Nanobody mutants against a SagB-type dehydrogenase

The target is a SagB-type dehydrogenase family enzyme from Actinomycetes.

Target sequence: MSRAKGTRIDLTSSLEDGAVARLVQRRRSIKSYRSVPVDVAQLTRLLSTTVGHGASRPYGSAHARYDIVVTVVAGAVDGLASGVYRYLPVEHALVSVESGDYRARLARATLDANWLAGCPVVLLLSADFGAANTAFVTQMSGRGERFCWFEAGLIAQNVYLWVTENALGTVFLGGIDSVQAQAVTQRLIPQGHTVLGLLPVGYPNDRSVSDTPGAQ

Starting nanobody, numbered sequentially along the chain: EVQLVESGGGLVQPGGSLRLSCAASGFSDSGFGSIHWVRRAPGKGEELVARLIPLFGTTYYADSVKGRFTISADISKNTAYLQMNSLRVEDTAVYYCARPDDNIIILGNSLDFLHWGQGTLVTVSS

Here is the predicted structure of the unmutated complex.
Amino acid sequence: MSRAKGTRIDLTSSLEDGAVARLVQRRRSIKSYRSVPVDVAQLTRLLSTTVGHGASRPYGSAHARYDIVVTVVAGAVDGLASGVYRYLPVEHALVSVESGDYRARLARATLDANWLAGCPVVLLLSADFGAANTAFVTQMSGRGERFCWFEAGLIAQNVYLWVTENALGTVFLGGIDSVQAQAVTQRLIPQGHTVLGLLPVGYPNDRSVSDTPGAQ
Amino acid sequence: EVQLVESGGGLVQPGGSLRLSCAASGFSDSGFGSIHWVRRAPGKGEELVARLIPLFGTTYYADSVKGRFTISADISKNTAYLQMNSLRVEDTAVYYCARPDDNIIILGNSLDFLHWGQGTLVTVSS
Repeated sequence: MSRAKGTRIDLTSSLEDGAVARLVQRRRSIKSYRSVPVDVAQLTRLLSTTVGHGASRPYGSAHARYDIVVTVVAGAVDGLASGVYRYLPVEHALVSVESGDYRARLARATLDANWLAGCPVVLLLSADFGAANTAFVTQMSGRGERFCWFEAGLIAQNVYLWVTENALGTVFLGGIDSVQAQAVTQRLIPQGHTVLGLLPVGYPNDRSVSDTPGAQ
Repeated sequence: EVQLVESGGGLVQPGGSLRLSCAASGFSDSGFGSIHWVRRAPGKGEELVARLIPLFGTTYYADSVKGRFTISADISKNTAYLQMNSLRVEDTAVYYCARPDDNIIILGNSLDFLHWGQGTLVTVSS
């Protein structure tokens, strides 16, 4: 077998200057959090910046569908009672879905994320795969579901960048596909939805800051 | 059965002050949500003047009233207030108190999805 074709072109160092480069370079996955609340103003800016509302959203969506629904599990948010809230992008509003602190229950339903019980807030990303796939049925089977995964990743990266800029921490947890984790999250998300991932948000524990690749 | 009743409007000279009150009833979850003051000047549409999220005093003010108007609430009395100082002729309007349904917290400046009171007239003139 002959060797692979082509001329190797060596590139210069990546990640030089600029606000984007600095944020991407500083981005970290945080799995240990201080017991310090965030406030509703911070949550509002987080949602505005990473999920957005109105005509111009901060991430791309095929056919401008924006199928991802964001559910907020609030445990320690000043200005917001402990509970489960749905983010309504059209209204730029939160609506209460459940009362009480679901963080401990959510933490126990995950494989390795006991520390979720200590995070002031957790974002759940979900989508109705059935509705999404129906919207793209003439193109390819399962195409809508694929776009939902792409959009969840785009939102997650926006969250990573926003928390980095604001001295907070997050990590994108994709490993929530156990039967137990799905049973807990199905109570918290819209009927017919599948959870695509979790994003805890809080103040990092100074001794726990690490560059952990990938979602666990 | 949701009711919002505004009071405190009237005639005042430029540079004067008024305090508007909004008594709310029929809401099952007072203390969680947003409270809005909206005005409609003659021949104009609605303008969000101020919004308060009462638990932490998070506020919004229209640029036209910043530094002159103050929104506040007494959650125990289920009452909101708008203190209006240094009034100008341009502040002449019917002022409405508005709140969303229970369990809804409006985070932005939209006037949709609100219950409105009947309004109170504020006239600023010499």

Nothing here is measured; every structure and outcome is a computed prediction.

The first mutant, p.Phe32Trp/p.Leu55Val/p.Phe56Asn/p.Leu107His, underperforms the starting nanobody in silico. Originally, binder Leu55 and Phe56 in CDR2 rest on target Gly79, while Leu107 in CDR3 lies against target His92, Ala93 and Leu94. The mutant has no reliable pose, perhaps because two hydrophobic contact residues turn polar.

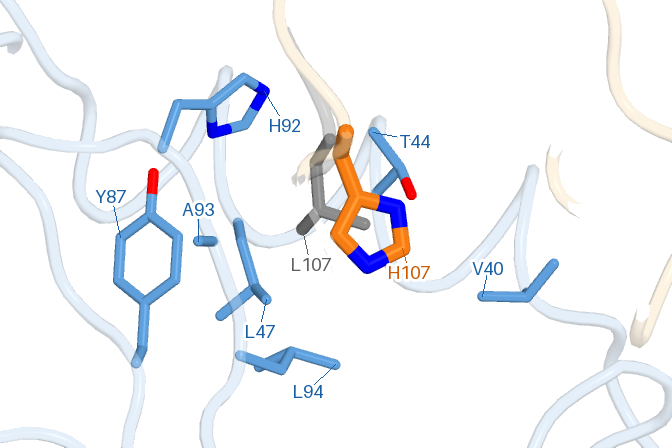
Binder p.Leu107His laid onto the earlier pose, old side chain gray and new orange, with target Tyr87, His92 and Leu94 in blue. These views use one predicted model apiece and draw its polar contacts as dashes; only those that persist from model to model count as bonds in the text.

The calculation disfavors p.Ile53Leu/p.Ser110Val. Binder Ile53 has no stable contact and Ser110 only grazes target Glu91, yet the mutant cannot be placed with confidence. These sparse contacts do not explain the result.

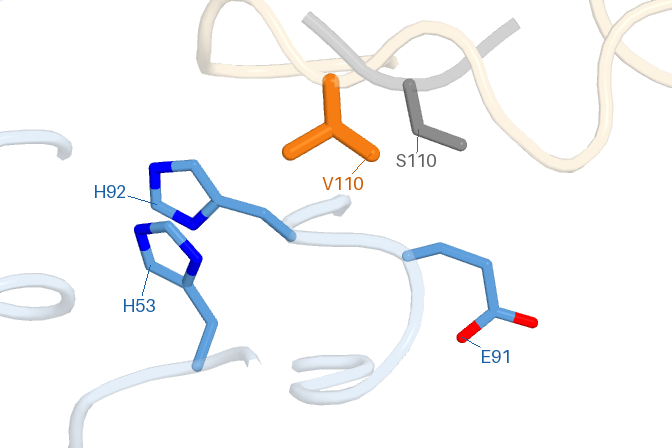
Binder p.Ser110Val with target His53, Glu91 and His92.

Mutant p.Gly31Ser/p.Ile104Val/p.Asn109Ser/p.Phe113Leu also underperforms the start. It shrinks the binder side chains that meet target Val95 (Ile104) and Glu91 (Phe113), and the pose becomes uncertain. Lost packing is a plausible cause.

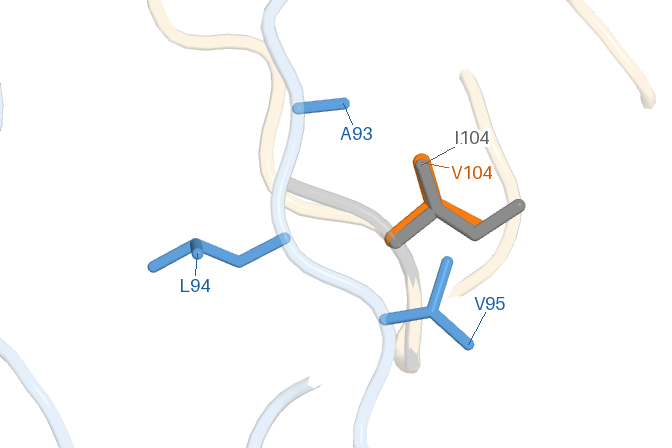
Binder p.Ile104Val with target Ala93, Leu94 and Val95.

Next, p.Ile53Arg/p.Asp112Ala outperforms the start in silico and becomes the best design so far. Binder Ala112 packs against target Glu91, where aspartate had no stable contact, so removing a negative charge near glutamate may help. Arg53 finds no steady partner, though it could contribute. Binder Phe32, Ile105 and Leu107 gain contacts with target Tyr85, Leu80 and Tyr87, respectively, while Gly108 loses its backbone hydrogen bond to target His92.

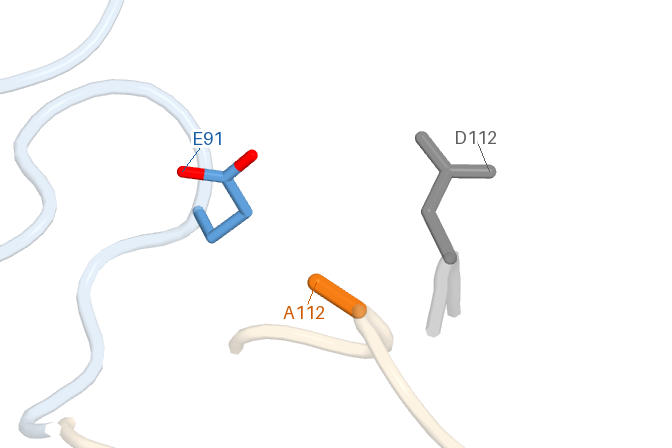
Binder p.Asp112Ala with target Glu91.

On that background, p.Phe56Tyr/p.Ala112Asn is disfavored. Binder Tyr56 keeps target Gly79 but loses Leu80, and Asn112 merely brushes target Val90 and Glu91. Binder Phe32 also leaves target Tyr85, and Phe113 leaves target Ala93. Both mutations add polar groups where nonpolar packing may fit better.

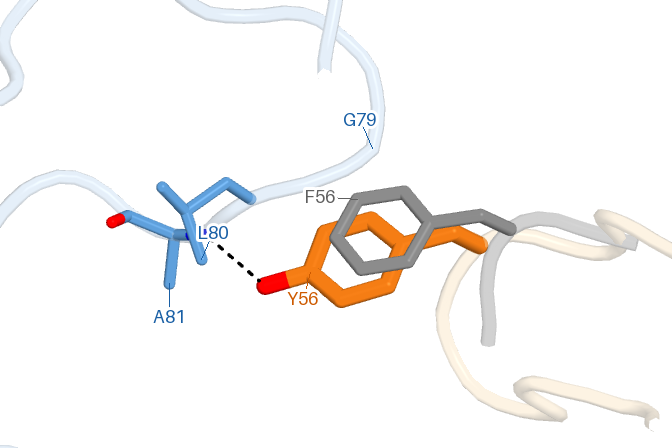
Binder p.Phe56Tyr with target Gly79, Leu80 and Ala81.

The single mutation p.Asp101Pro is favored by the calculation and carried forward. Neither residue at this CDR3 position contacts the target steadily, but binder Phe56 now reaches target Ala81. The benefit seems indirect, perhaps from a stiffer loop or the removal of a charge.

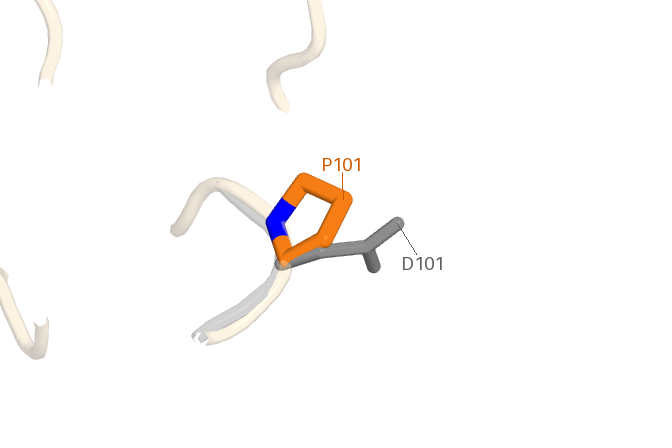
Binder p.Asp101Pro, with no target residue near enough to draw.

Mutant p.Ile104Phe/p.Ile106Val/p.Gly108Lys/p.Ser110Lys underperforms by a wide margin. In the best design so far, binder Ile104 sits on target Val95, Ser110 hydrogen-bonds to the backbone of target Glu91, and Ile106 and Gly108 skim target His92. No dependable pose survives, possibly because an aromatic ring and two lysines crowd this stretch.

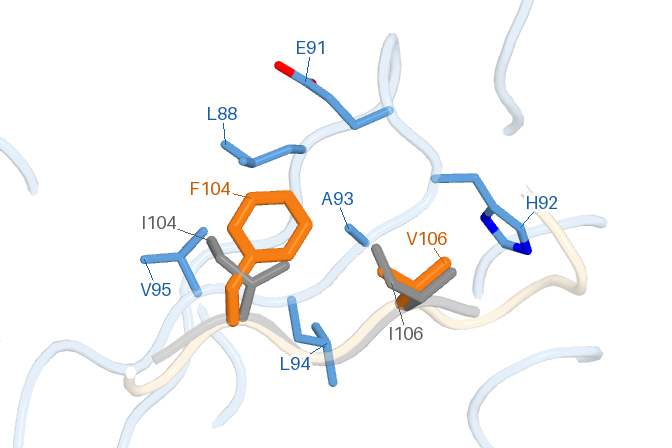
Binder p.Ile104Phe/p.Ile106Val with target His92, Ala93 and Val95.

With p.Phe56Thr/p.Ile104Lys/p.Ile105Phe/p.Ala112Val, the design is strongly disfavored. All four positions carry contacts, including binder Ile105, which nestles against target Leu80 and Leu94 and pairs with the latter's backbone. The mutant's placement is unresolved. A charged lysine seems a poor partner for target Val95, but no mutation is isolated here.

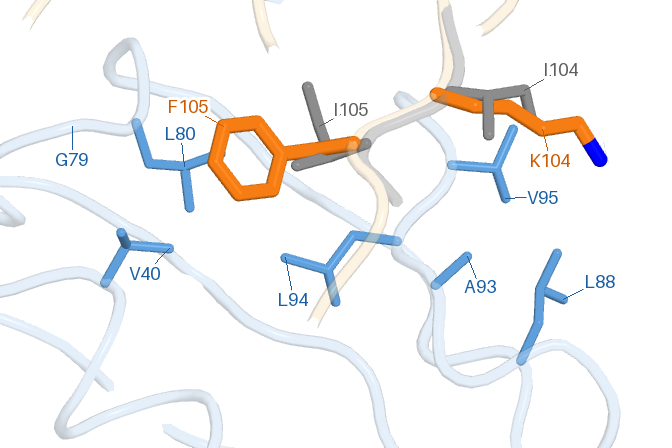
Binder p.Ile104Lys/p.Ile105Phe with target Leu80, Leu94 and Val95.

The combination p.Phe32Leu/p.Gly108Ser/p.Ser110Arg/p.Phe113Ser greatly underperforms in silico. It removes the rings of binder Phe32, on target Tyr85 and Ser96, and binder Phe113, on target Leu88, Glu91 and Ala93. It also replaces the hydrogen-bonding Ser110. Any of these losses could help explain why no convincing pose emerges.

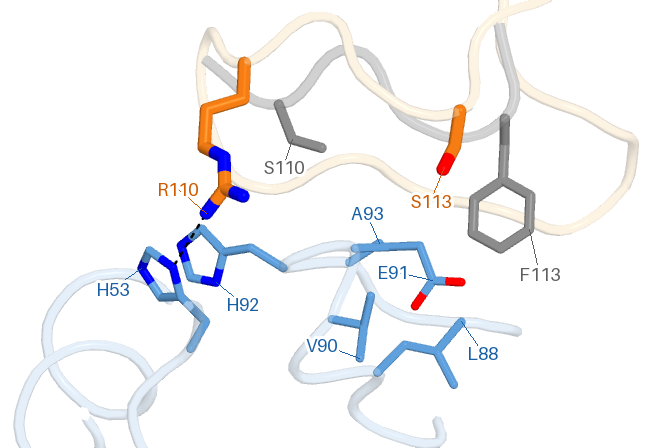
Binder p.Ser110Arg/p.Phe113Ser with target Leu88, Glu91 and Ala93.

Mutant p.Asp29Phe/p.Gly31Arg/p.Phe32Val/p.Leu52Ile outperforms the best design so far, and all four mutations are kept. None of the new CDR1 or CDR2 residues holds a steady target contact, and Val32 gives up the packing of Phe32 against target Tyr85 and Ser96. That packing appears dispensable, but the contacts leave the gain unexplained.

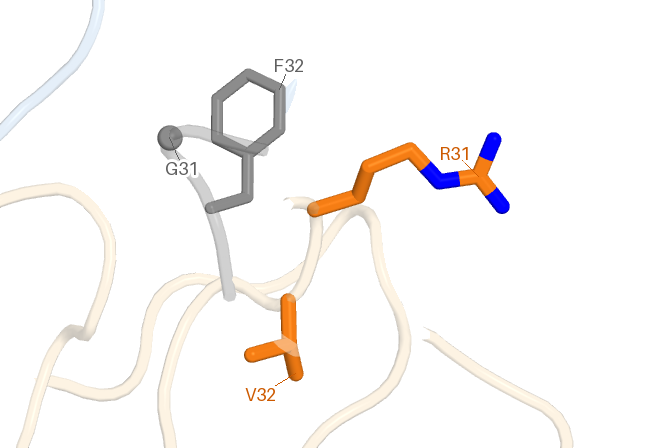
Binder p.Gly31Arg/p.Phe32Val, the old binder laid onto the new pose, with no target residue near enough to draw.

Then p.Phe113Trp is disfavored by the calculation. Binder Phe113 lies against target Leu88 and Glu91, whereas tryptophan only grazes Glu91. Binder Ser110 and Ala112 lose their hold on that glutamate, and Ile105 stops packing against target Leu94. The larger ring probably displaces the surrounding loop.

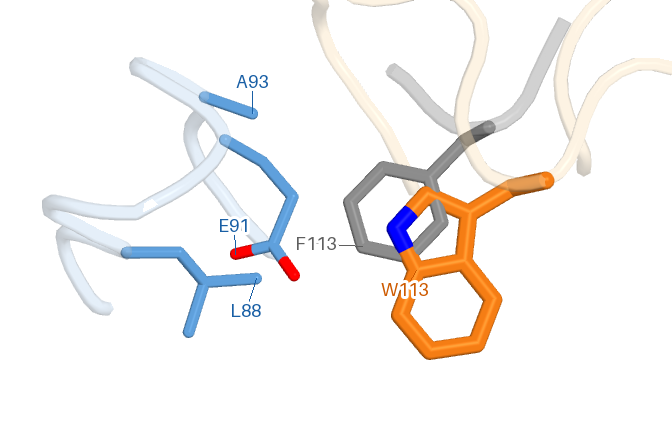
Binder p.Phe113Trp with target Leu88, Glu91 and Ala93.

The pair p.Val32Asp/p.Arg53Ile underperforms in silico. Binder position 32 still lacks a stable partner, and position 53 brushes target Gly79 either way. Both mutations make the binder more negative, but the contacts offer no explanation.

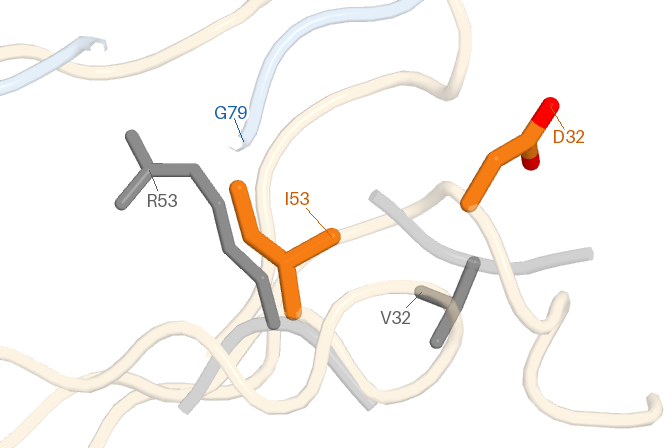
Binder p.Val32Asp/p.Arg53Ile with target Gly79.

Mutant p.Ile104Phe/p.Gly108Asp is heavily disfavored, and its pose is uncertain. Phenylalanine may be too bulky where binder Ile104 meets target Val95, or aspartate may not fit where Gly108 passes target Thr44 and His92. Both mutants containing Phe104 also replace Gly108, so these possibilities cannot be separated.

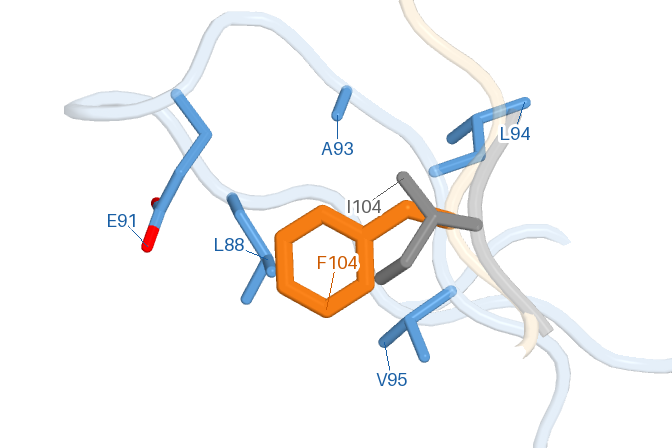
Binder p.Ile104Phe with target Ala93, Leu94 and Val95.

For p.Asn103Glu/p.Leu107Ile, the result is a large underperformance. Binder Glu103 retains the backbone hydrogen bond to target Ser96. Ile107 retains the one to target His92 and still meets target Tyr87 and Leu94, but loses Ala93. So small a change hardly accounts for the drop; the new charge or isoleucine's branching near the backbone may matter.

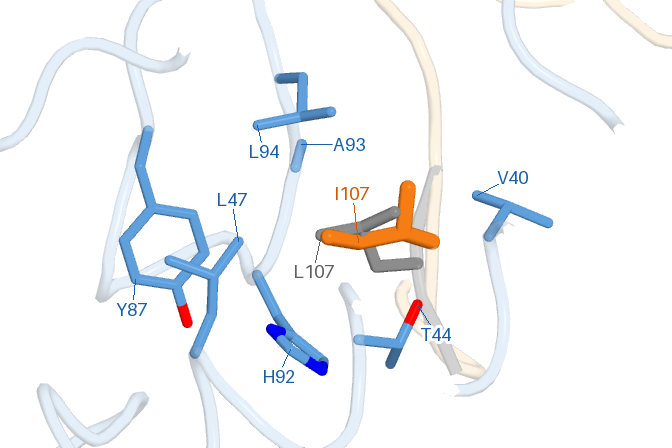
Binder p.Leu107Ile with target Tyr87, His92, Ala93 and Leu94.

On its own, p.Leu107Tyr is strongly disfavored. Binder Tyr107 reaches the target's helical residues Val40 and Thr44 but abandons Tyr87 and Ala93. Binder Arg53 and Gly108 gain hydrogen bonds to the target backbone, and Ser110 gains packing against target Glu91. However, binder Phe56 and Ile105 both lose target Leu80, and Ile105 no longer packs against target Leu94. The ring seems to disrupt hydrophobic packing that the new bonds cannot replace.

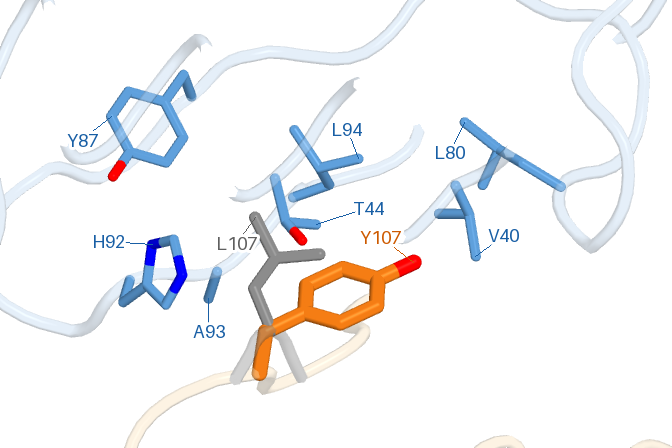
Binder p.Leu107Tyr with target Val40, Thr44, Tyr87 and Leu94.

Mutant p.Asn103Phe/p.Ile104Tyr/p.Ile105Met/p.Ala112Asn underperforms severely in silico. The nanobody moves to another site, where binder Phe103 lies among target residues including Leu116, Leu173 and Ile176. Binder Tyr104 hydrogen-bonds to target Gly174, Gly175 and Asp177, Met105 meets target Lys31 and Val171, and Asn112 has no steady partner. Rewriting this segment apparently costs its fit along target Leu94 to Ser96.

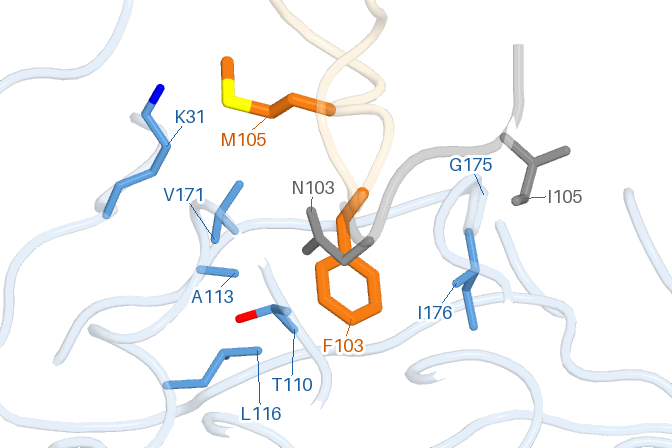
Binder p.Asn103Phe/p.Ile105Met, the old binder laid onto the new pose, with target Lys31, Leu116, Val171 and Ile176.

The mutation p.Leu107Trp is disfavored by a large margin. Binder Leu107 fits among target Tyr87, His92, Ala93 and Leu94, while tryptophan yields no trustworthy pose. Together with the tyrosine result, this suggests a site shaped for leucine and unsuited to large rings.

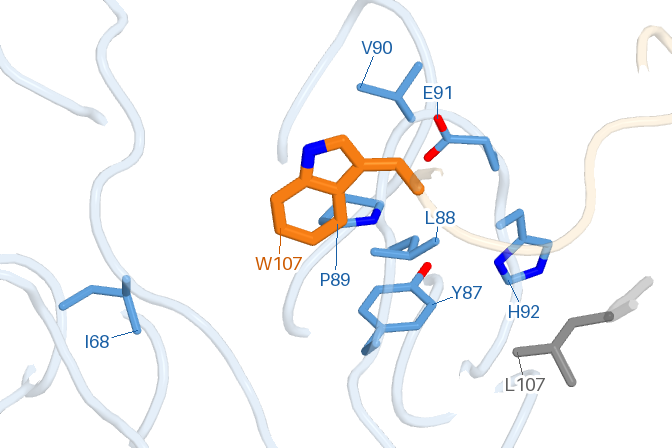
Binder p.Leu107Trp laid onto the earlier pose, with target Ile68, Tyr87 and His92.

The best design overall is p.Asp29Phe/p.Gly31Arg/p.Phe32Val/p.Leu52Ile/p.Ile53Arg/p.Asp101Pro/p.Asp112Ala. It far outperforms the start in silico, and its interface is predicted with confidence.

Final sequence: EVQLVESGGGLVQPGGSLRLSCAASGFSFSRVGSIHWVRRAPGKGEELVARIRPLFGTTYYADSVKGRFTISADISKNTAYLQMNSLRVEDTAVYYCARPPDNIIILGNSLAFLHWGQGTLVTVSS

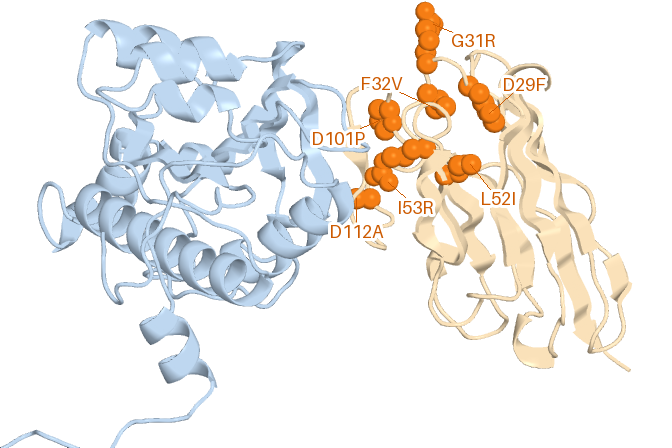
The final complex, target pale blue and binder pale orange, with side chains that differ from the start as orange spheres.

The predictions favor a CDR3 that runs along a target strand, with binder Asn103, Ile105 and Leu107 making backbone hydrogen bonds to target Ser96, Leu94 and His92, respectively. Medium-sized aliphatic side chains support this pairing: binder Ile104 on target Val95, Ile105 on target Leu80, Tyr85 and Leu94, and Leu107 against target Tyr87 and His92 to Leu94. Around target Glu91, the preferred binder residues are a small hydrogen-bonding Ser110, a small nonpolar Ala112 and Phe113, which also meets target Leu88. Binder Phe56 covers the target loop from Gly79 to Ala81, and Pro101 helps without a steady contact.

The clearest things to avoid are tyrosine or tryptophan at binder position 107 and tryptophan at 113, each tested alone. Combined mutants also argue, less directly, against polar groups at binder positions 56 and 112 and against added bulk or charge at 103 to 105, 108 and 110.